# A nanobody against 4a-hydroxytetrahydrobiopterin dehydratase

The target was 4a-hydroxytetrahydrobiopterin dehydratase from Acidihalobacter.

Target sequence: MSVTPPDGWTTSSAGPATWFKRFEFSDYARLRRFLDDMAALAEETGVHPDNIGFGRNYVNVTLEAQAEQDVQQGDFIQRLDRLSEQD

Starting nanobody, numbered sequentially along the chain: QVQLVESGGGLVQAGGSLRLSCAVSGRRLRIYTMGWFRQAPGKEREFVATIRWYKGGTLYADSVKGRFTISRDTAKNMVFLQMNSLKIEDTALYYCAVNLFKISELTDNEDQYMYWGQGTQVTVSS

In silico complex, binder last:
């Protein structure tokens, strides 16, 4: 049974399936705001990424791939993608 | 808002000890990792120690191994740095830092920490 990642996310690898996305920022202030907003979103939705890596111009997010019926994860992903597009 | 407040810094003779504390406050905190960094005058900020909040695993800079111990009180949202056998080279402004996200491995990279305190001064005299 395969689980299709959301648009813009990729499937990673061996073991339990994960979804991965790299968010890039040209402005560190925007990156900091994104991290703050992502933390608030995680608390609101109850969806906590399996791993977050970030530097001065990027944020890498790893999620456990889930069945299509996980509404809260879907909401998290959609809203996170929107946060990344805000200027 | 997340706030970090360090305390416990001061003047101490070489060979002495100090214990630093850092309290984290804010609404609905989920702490995953806390660490200590330091910055000496004219130098870049450098890693000192880090601890996984719930599992307690630690990582130390080579320059402090065996002399410094990081610990935490998960009930009080506090992290501590016990500094023994202090050297003049340990003189610095000491910062605590927190990460509110899961990470695969503990990291000495300051860019992986979300929030920082304003620091507490440690001065070691001969």

All structures and binding outcomes here came from computation, and none was measured.

## The hydrophobic patch and its surroundings

Let's begin with R30Y+F101W, which was predicted to be deleterious relative to its parent, the starting nanobody. In CDR1, R30 had formed a salt bridge with target E43, while F101 in CDR3 sat against a hydrophobic patch of target L35, M38, A39 and I52. The mutant could not be placed reliably. Lost charge or added bulk could have been responsible.

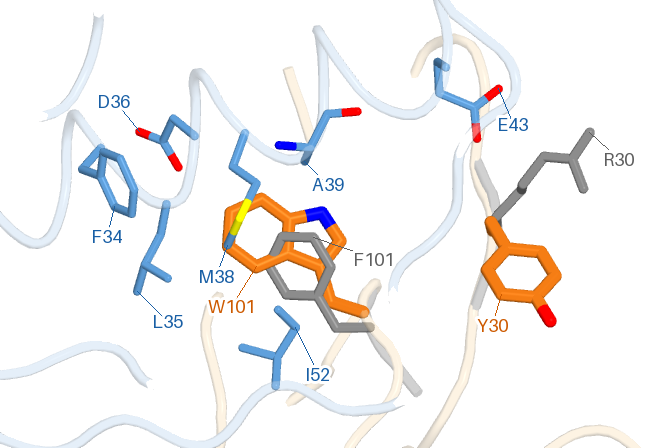
F101W+R30Y overlaid on the parent's pose near target L35, M38, A39, E43 and I52, with old side chains gray, new ones orange and target residues blue. Each close-up shows one of several predicted models, with close polar atoms joined by dashes; the description keeps to bonds found in a majority of the models.

Predicted binding was also weaker for N99P+S104A+Y115S, all in CDR3. In the parent, N99 grazed target F54, the S104 backbone hydrogen-bonded to target N51, and Y115 lay against target D36 and hydrogen-bonded to it. No dependable complex emerged. Serine may have been too short to replace tyrosine, or proline may have distorted the loop.

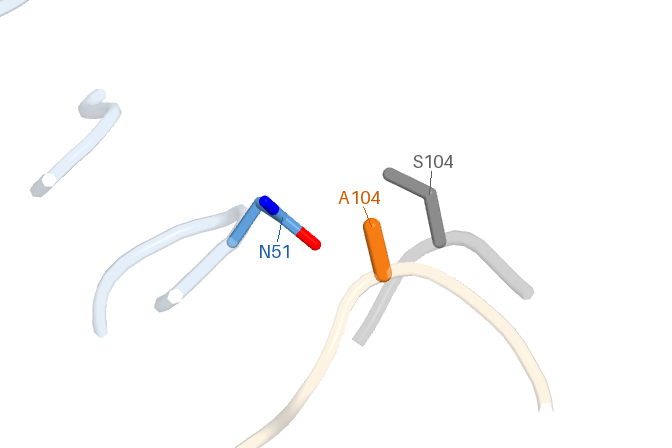
S104A overlaid on the parent's pose beside target N51.

F101M+Y115N was a poorer predicted binder than the parent. Here two aromatic rings went at once, one from the hydrophobic patch and one from beside target D36, and the binding mode became uncertain. Flexible methionine and small asparagine plausibly offered less well-defined surfaces for packing.

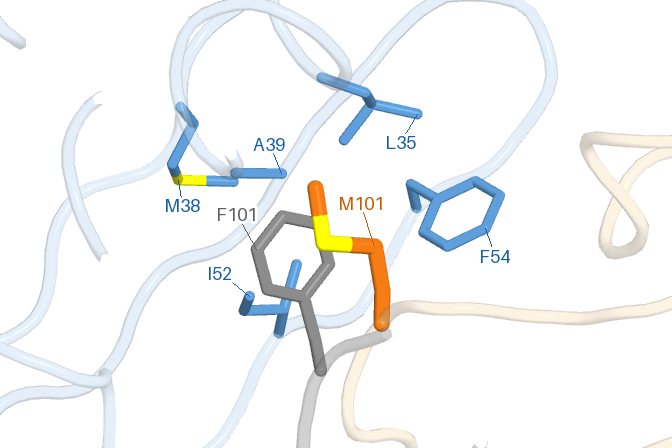
F101M among target L35, M38, A39, I52 and F54.

F101L+I103V+Y115V was computed to be unfavorable. It replaced the same two rings and shortened CDR3's I103, which had only brushed target N51 and I52. Valine could not supply tyrosine's hydrogen bond to target D36, but with three changes and no trustworthy structure, we could not assign the blame.

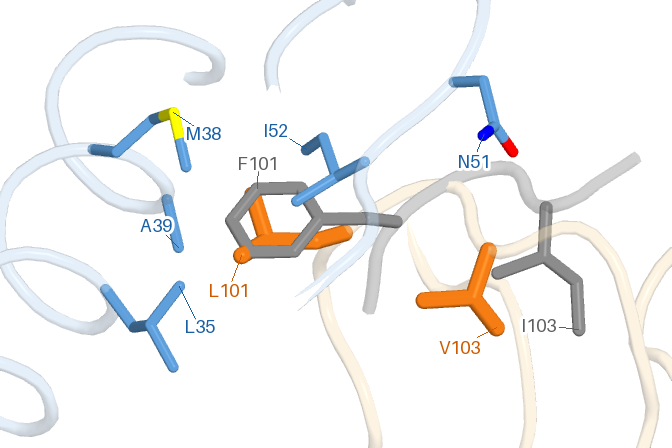
F101L+I103V with target L35, M38, A39, N51 and I52.

## The salt bridges and the strand edge

With R30G+D111A, predicted binding was reduced. Think of the parent's charge pairs: binder R30 with target E43, and CDR3's D111 with target R56. Neither glycine nor alanine could make a salt bridge or offer much surface, which may explain why this mutant found no convincing position on the target.

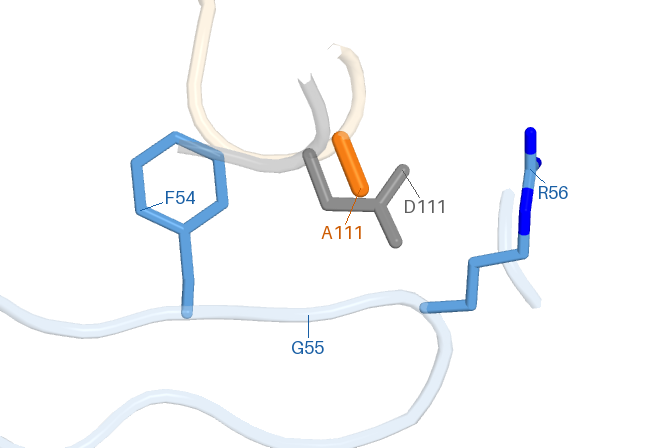
D111A near target F54, G55 and R56.

Y32V+F101I+K102V was predicted to be deleterious. CDR1's Y32 had lightly touched target H48, F101 had covered the patch, and K102 in CDR3 had rested on target D50 while pairing its backbone with that of target I52. The mutant's placement was unresolved. All three new side chains branched close to the backbone, perhaps an awkward shape for these sites.

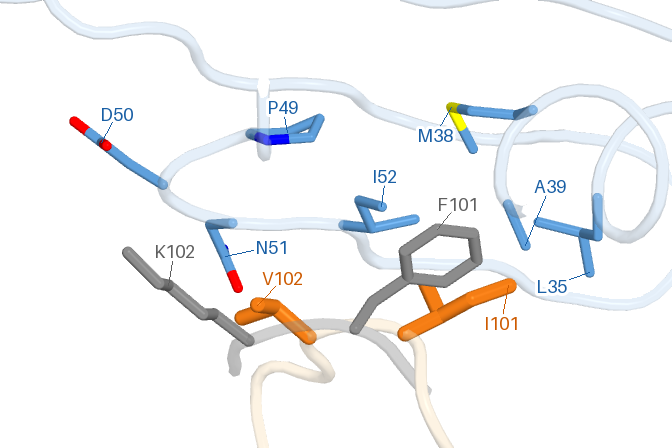
K102V+F101I with target L35, M38, A39, D50 and I52.

For D111V+Q112E, predicted binding was weaker, so the starting nanobody remained the parent. Valine removed the charge that had paired with target R56. Next door, Q112 had hydrogen-bonded to the backbone of target F54, and glutamate, unlike glutamine, ordinarily cannot donate such a bond. Either loss might have mattered, though there was no reliable complex to check.

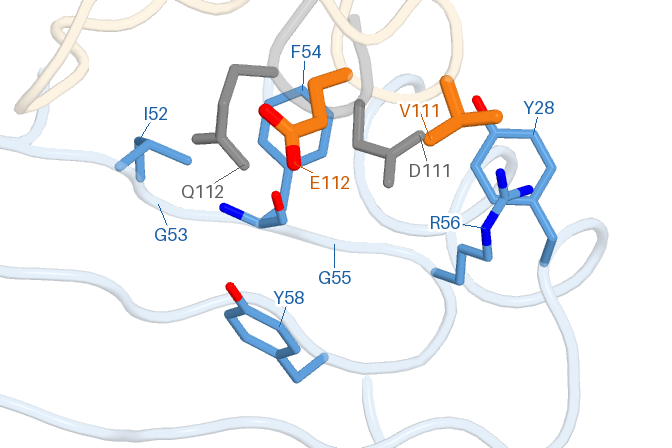
D111V+Q112E beside target G53, F54, G55 and R56.

R28K+I103Q+D111E was computed to be favorable, and it became the parent. In CDR1, K28 made fuller contact with target E43 than arginine had. Q103 hydrogen-bonded to the backbone of target I52, something isoleucine's side chain could not do. Meanwhile E111 lost the salt bridge to target R56 and merely grazed target F54. The gains may have outweighed that loss, suggesting that this salt bridge was dispensable here.

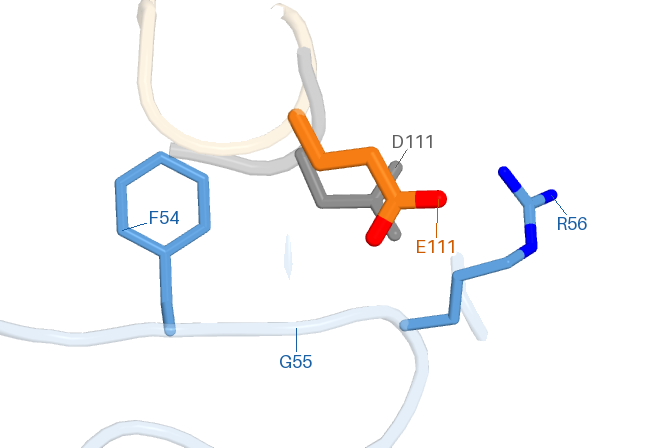
D111E near target F54, G55 and R56.

## The helix face

Predicted binding improved with K55D+L100V+M114L, and all three were carried forward. In CDR3, V100 made a new, light contact with target A39. L114 kept the backbone hydrogen bond to target R32 and the contact with target L35, while trading packing against target F54 for R32. Position 55 in CDR2 had no lasting contact before or after.

Elsewhere, binder R27 gained a salt bridge to target D36 and contact with target A40, and the R30 backbone bonded to target E43. K28's packing on target E43 and an S104 hydrogen bond to target N51 were lost. A better fit along the helix was one possible explanation.

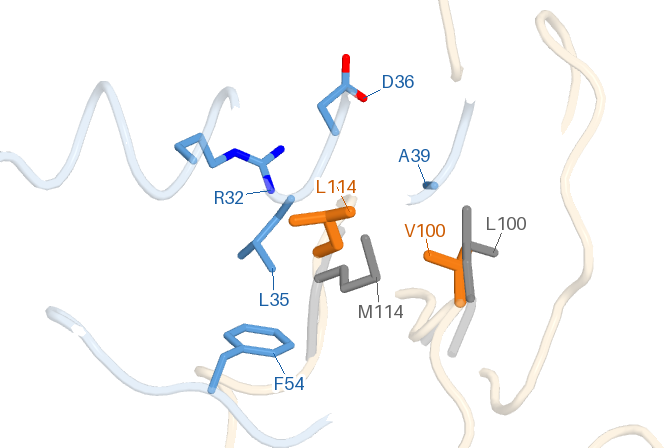
M114L+L100V with target R32, L35, D36, A39 and F54.

N99I+F101L was a better predicted binder and took over as parent. Neither residue at 99 touched the target steadily. L101 covered the same patch as phenylalanine, except for target F54, which L114 picked up. Binder L29 gained contact with target A39, but R27's salt bridge, Q103's hydrogen bond and a contact between E111 and target R56 disappeared. These contacts did not readily explain the gain.

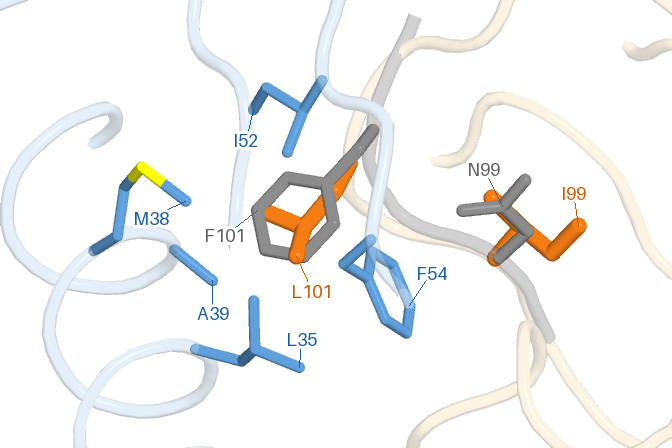
F101L+N99I with target L35, M38, A39, I52 and F54.

K28N+R30N+L101Y was predicted to be strongly deleterious, with no credible docking. It removed two positive charges near target E43, which K28 had skimmed and R30 had bonded through its backbone. R30 had also leaned on target H48. Tyrosine at 101 brought a hydroxyl to a position facing nonpolar side chains, another possible cost.

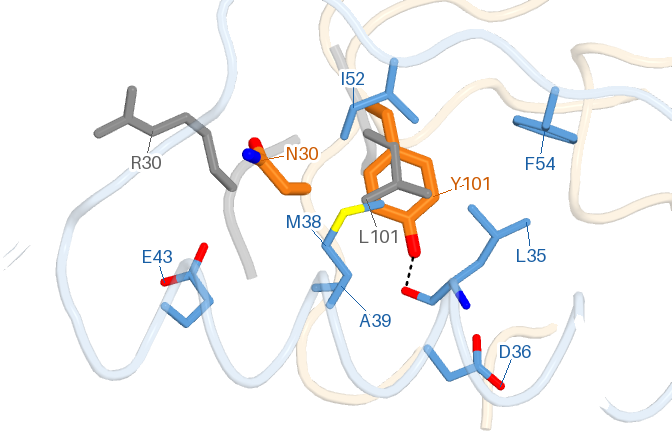
L101Y+R30N near target L35, M38, A39, E43 and I52.

Predicted binding was much weaker for L101I+S104Y+L114F. The parent's leucines had both rested against the helix at target L35, and the S104 backbone had bonded to target N51. Altered branching at 101 and two added rings may have crowded the interface, although the mutant's position was too uncertain to tell.

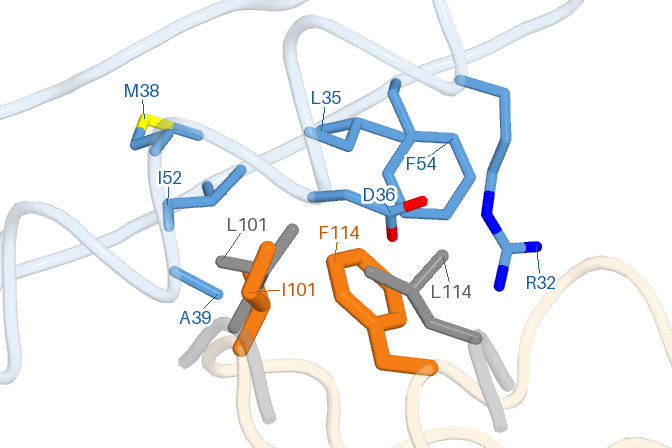
L101I+L114F with target R32, L35, M38, A39, I52 and F54.

## The polar contacts of CDR1 and CDR3

R27T+Q112L+Y115D was computed to be highly unfavorable and gave no well-defined complex. R27 had been in only slight contact with target D36 and A40. Leucine could not replace Q112's hydrogen bond to the target F54 backbone, and aspartate put a negative charge where Y115 had bonded to target D36. Repulsion between those acids may have contributed.

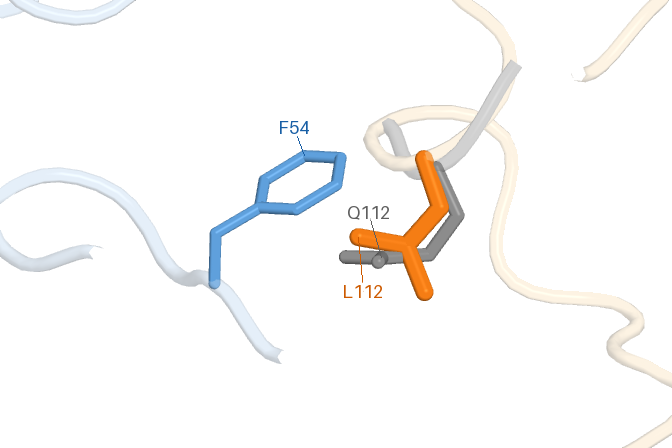
Q112L overlaid on the parent's pose beside target F54.

Y32D+T107Y was a far poorer predicted binder. Y32 had hydrogen-bonded to target H48 in this parent, whereas D32 made no steady contact. Nor did CDR3 position 107, before or after. Binder R27 and Y115 gained contacts with target D36, but L29 left target A39 and L114 left target F54. Losing Y32 was the more visible suspect, though T107Y could have altered the loop.

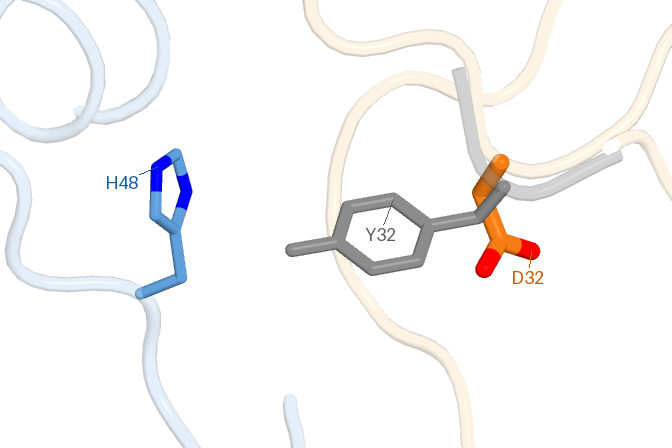
Y32D beside target H48.

With K28R+S104N+L114S, predicted binding was greatly reduced, and no clear binding mode remained. Arginine kept the charge near target E43, and asparagine could in principle keep the backbone bond to target N51. Serine, however, lacked the nonpolar surface that L114 had set against target R32, L35 and F54, making it a plausible cause.

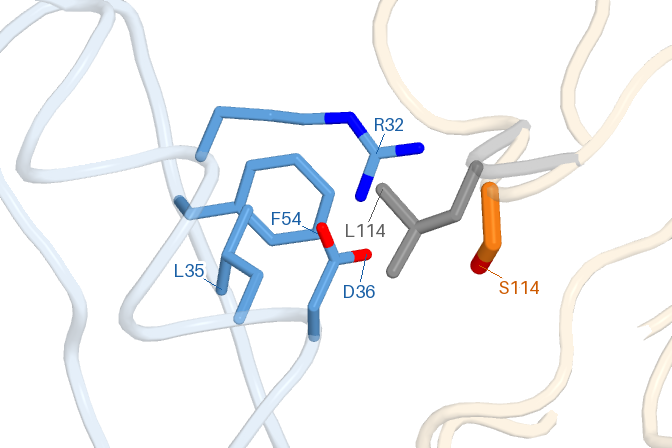
L114S overlaid on the parent's pose near target R32, L35, D36 and F54.

## Position 101 and its neighbors

L101I+L114S was likewise predicted to be strongly deleterious. We have met each mutation in other company. Together they reshaped one leucine and removed the other from around target L35, and the nanobody could not be positioned with confidence. That suggested at least one of the leucines mattered, without telling us which.

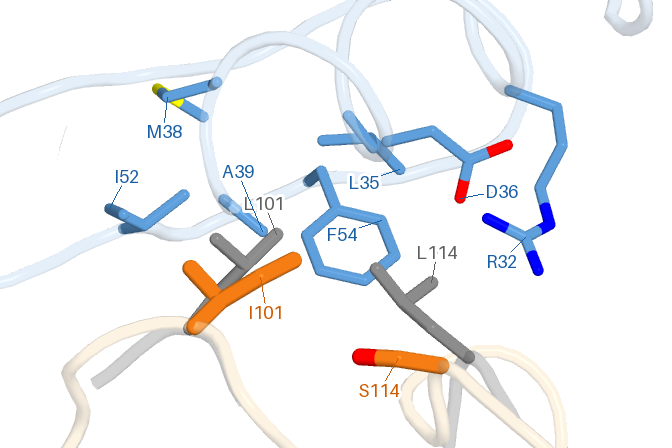
L101I+L114S overlaid on the parent's pose near target R32, L35, M38, A39, I52 and F54.

Predicted binding was far weaker for K28N+L101Y+Q103H, whose complex was unresolved. K28 had only grazed target E43, and Q103 the strand at target N51, I52 and F54, while L101 had been seated on the patch. Tyrosine's hydroxyl again looked ill suited, but notice that both mutants carrying it also carried K28N.

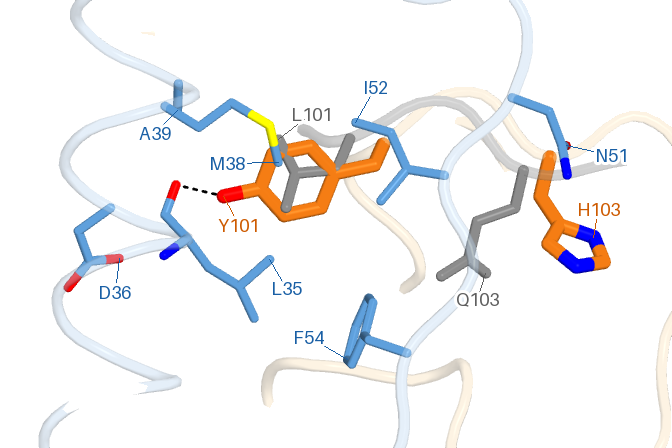
L101Y+Q103H with target L35, M38, A39, N51, I52 and F54.

L29V+L101F+K102N was predicted to be beneficial and was kept. F101 covered the same patch as leucine, while V29 gave up target A39 for a light touch on target E43. N102 preserved lysine's contact with target D50 and backbone pairing with target I52, and added a hydrogen bond to the D50 backbone.

Binder R27 regained its salt bridge, Q103 its bond to target I52, and Y115 its packing against target D36. S104's backbone bond to target N51 was lost, as was L114's packing against target R32 and F54. Extra hydrogen bonding along the strand may have helped.

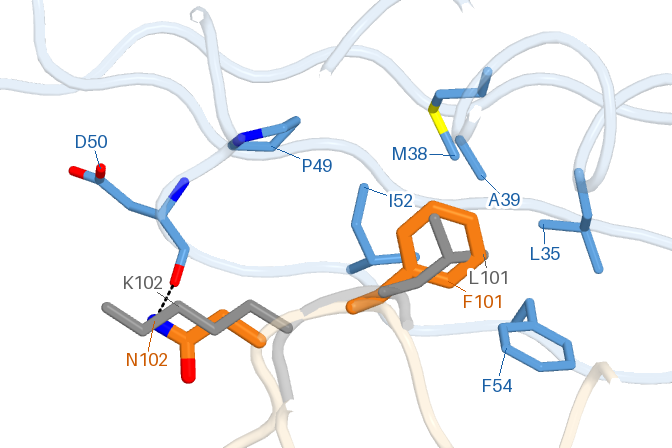
L101F+K102N with target L35, M38, A39, D50 and I52.

## The whole interface

That mutant was the best overall, a far better predicted binder than the start, with a confidently modelled interface. It carried R28K+L29V+K55D+N99I+L100V+K102N+I103Q+D111E+M114L.

Final sequence: QVQLVESGGGLVQAGGSLRLSCAVSGRKVRIYTMGWFRQAPGKEREFVATIRWYDGGTLYADSVKGRFTISRDTAKNMVFLQMNSLKIEDTALYYCAVIVFNQSELTDNEEQYLYWGQGTQVTVSS

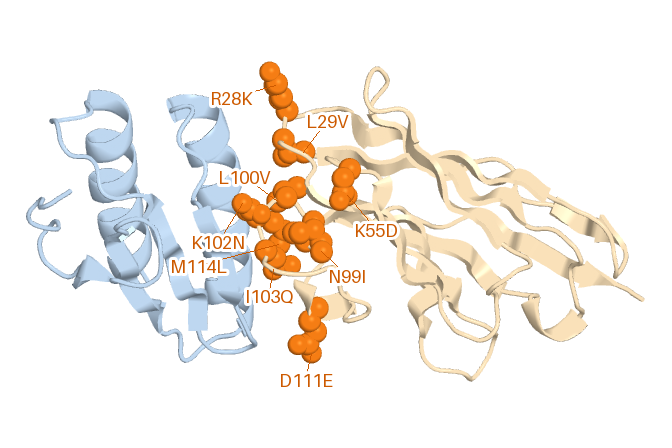
The final complex, with the target pale blue, the binder pale orange and side chains that differ from the start as orange spheres.

So what did this target want? Mutations always came in groups, so each preference is an inference. The predictions favored phenylalanine or leucine at binder position 101, against target L35, M38, A39 and I52, and leucine at 114 beside target L35. Along the strand, they favored amides able to hydrogen-bond to the target's backbone: N102 to target D50, Q103 to target I52 and Q112 to target F54.

Around that core, the best predicted binder had R27 and Y115 at target D36, R30 at target E43 and H48, a small serine at 104 by target N51, and an acidic residue at 111 near target R56.

The predictions disfavored combinations that put tryptophan, tyrosine, isoleucine or methionine at 101, put serine or phenylalanine at 114, removed the charge at 111, or replaced binder R30, Y32, S104, Q112 or Y115.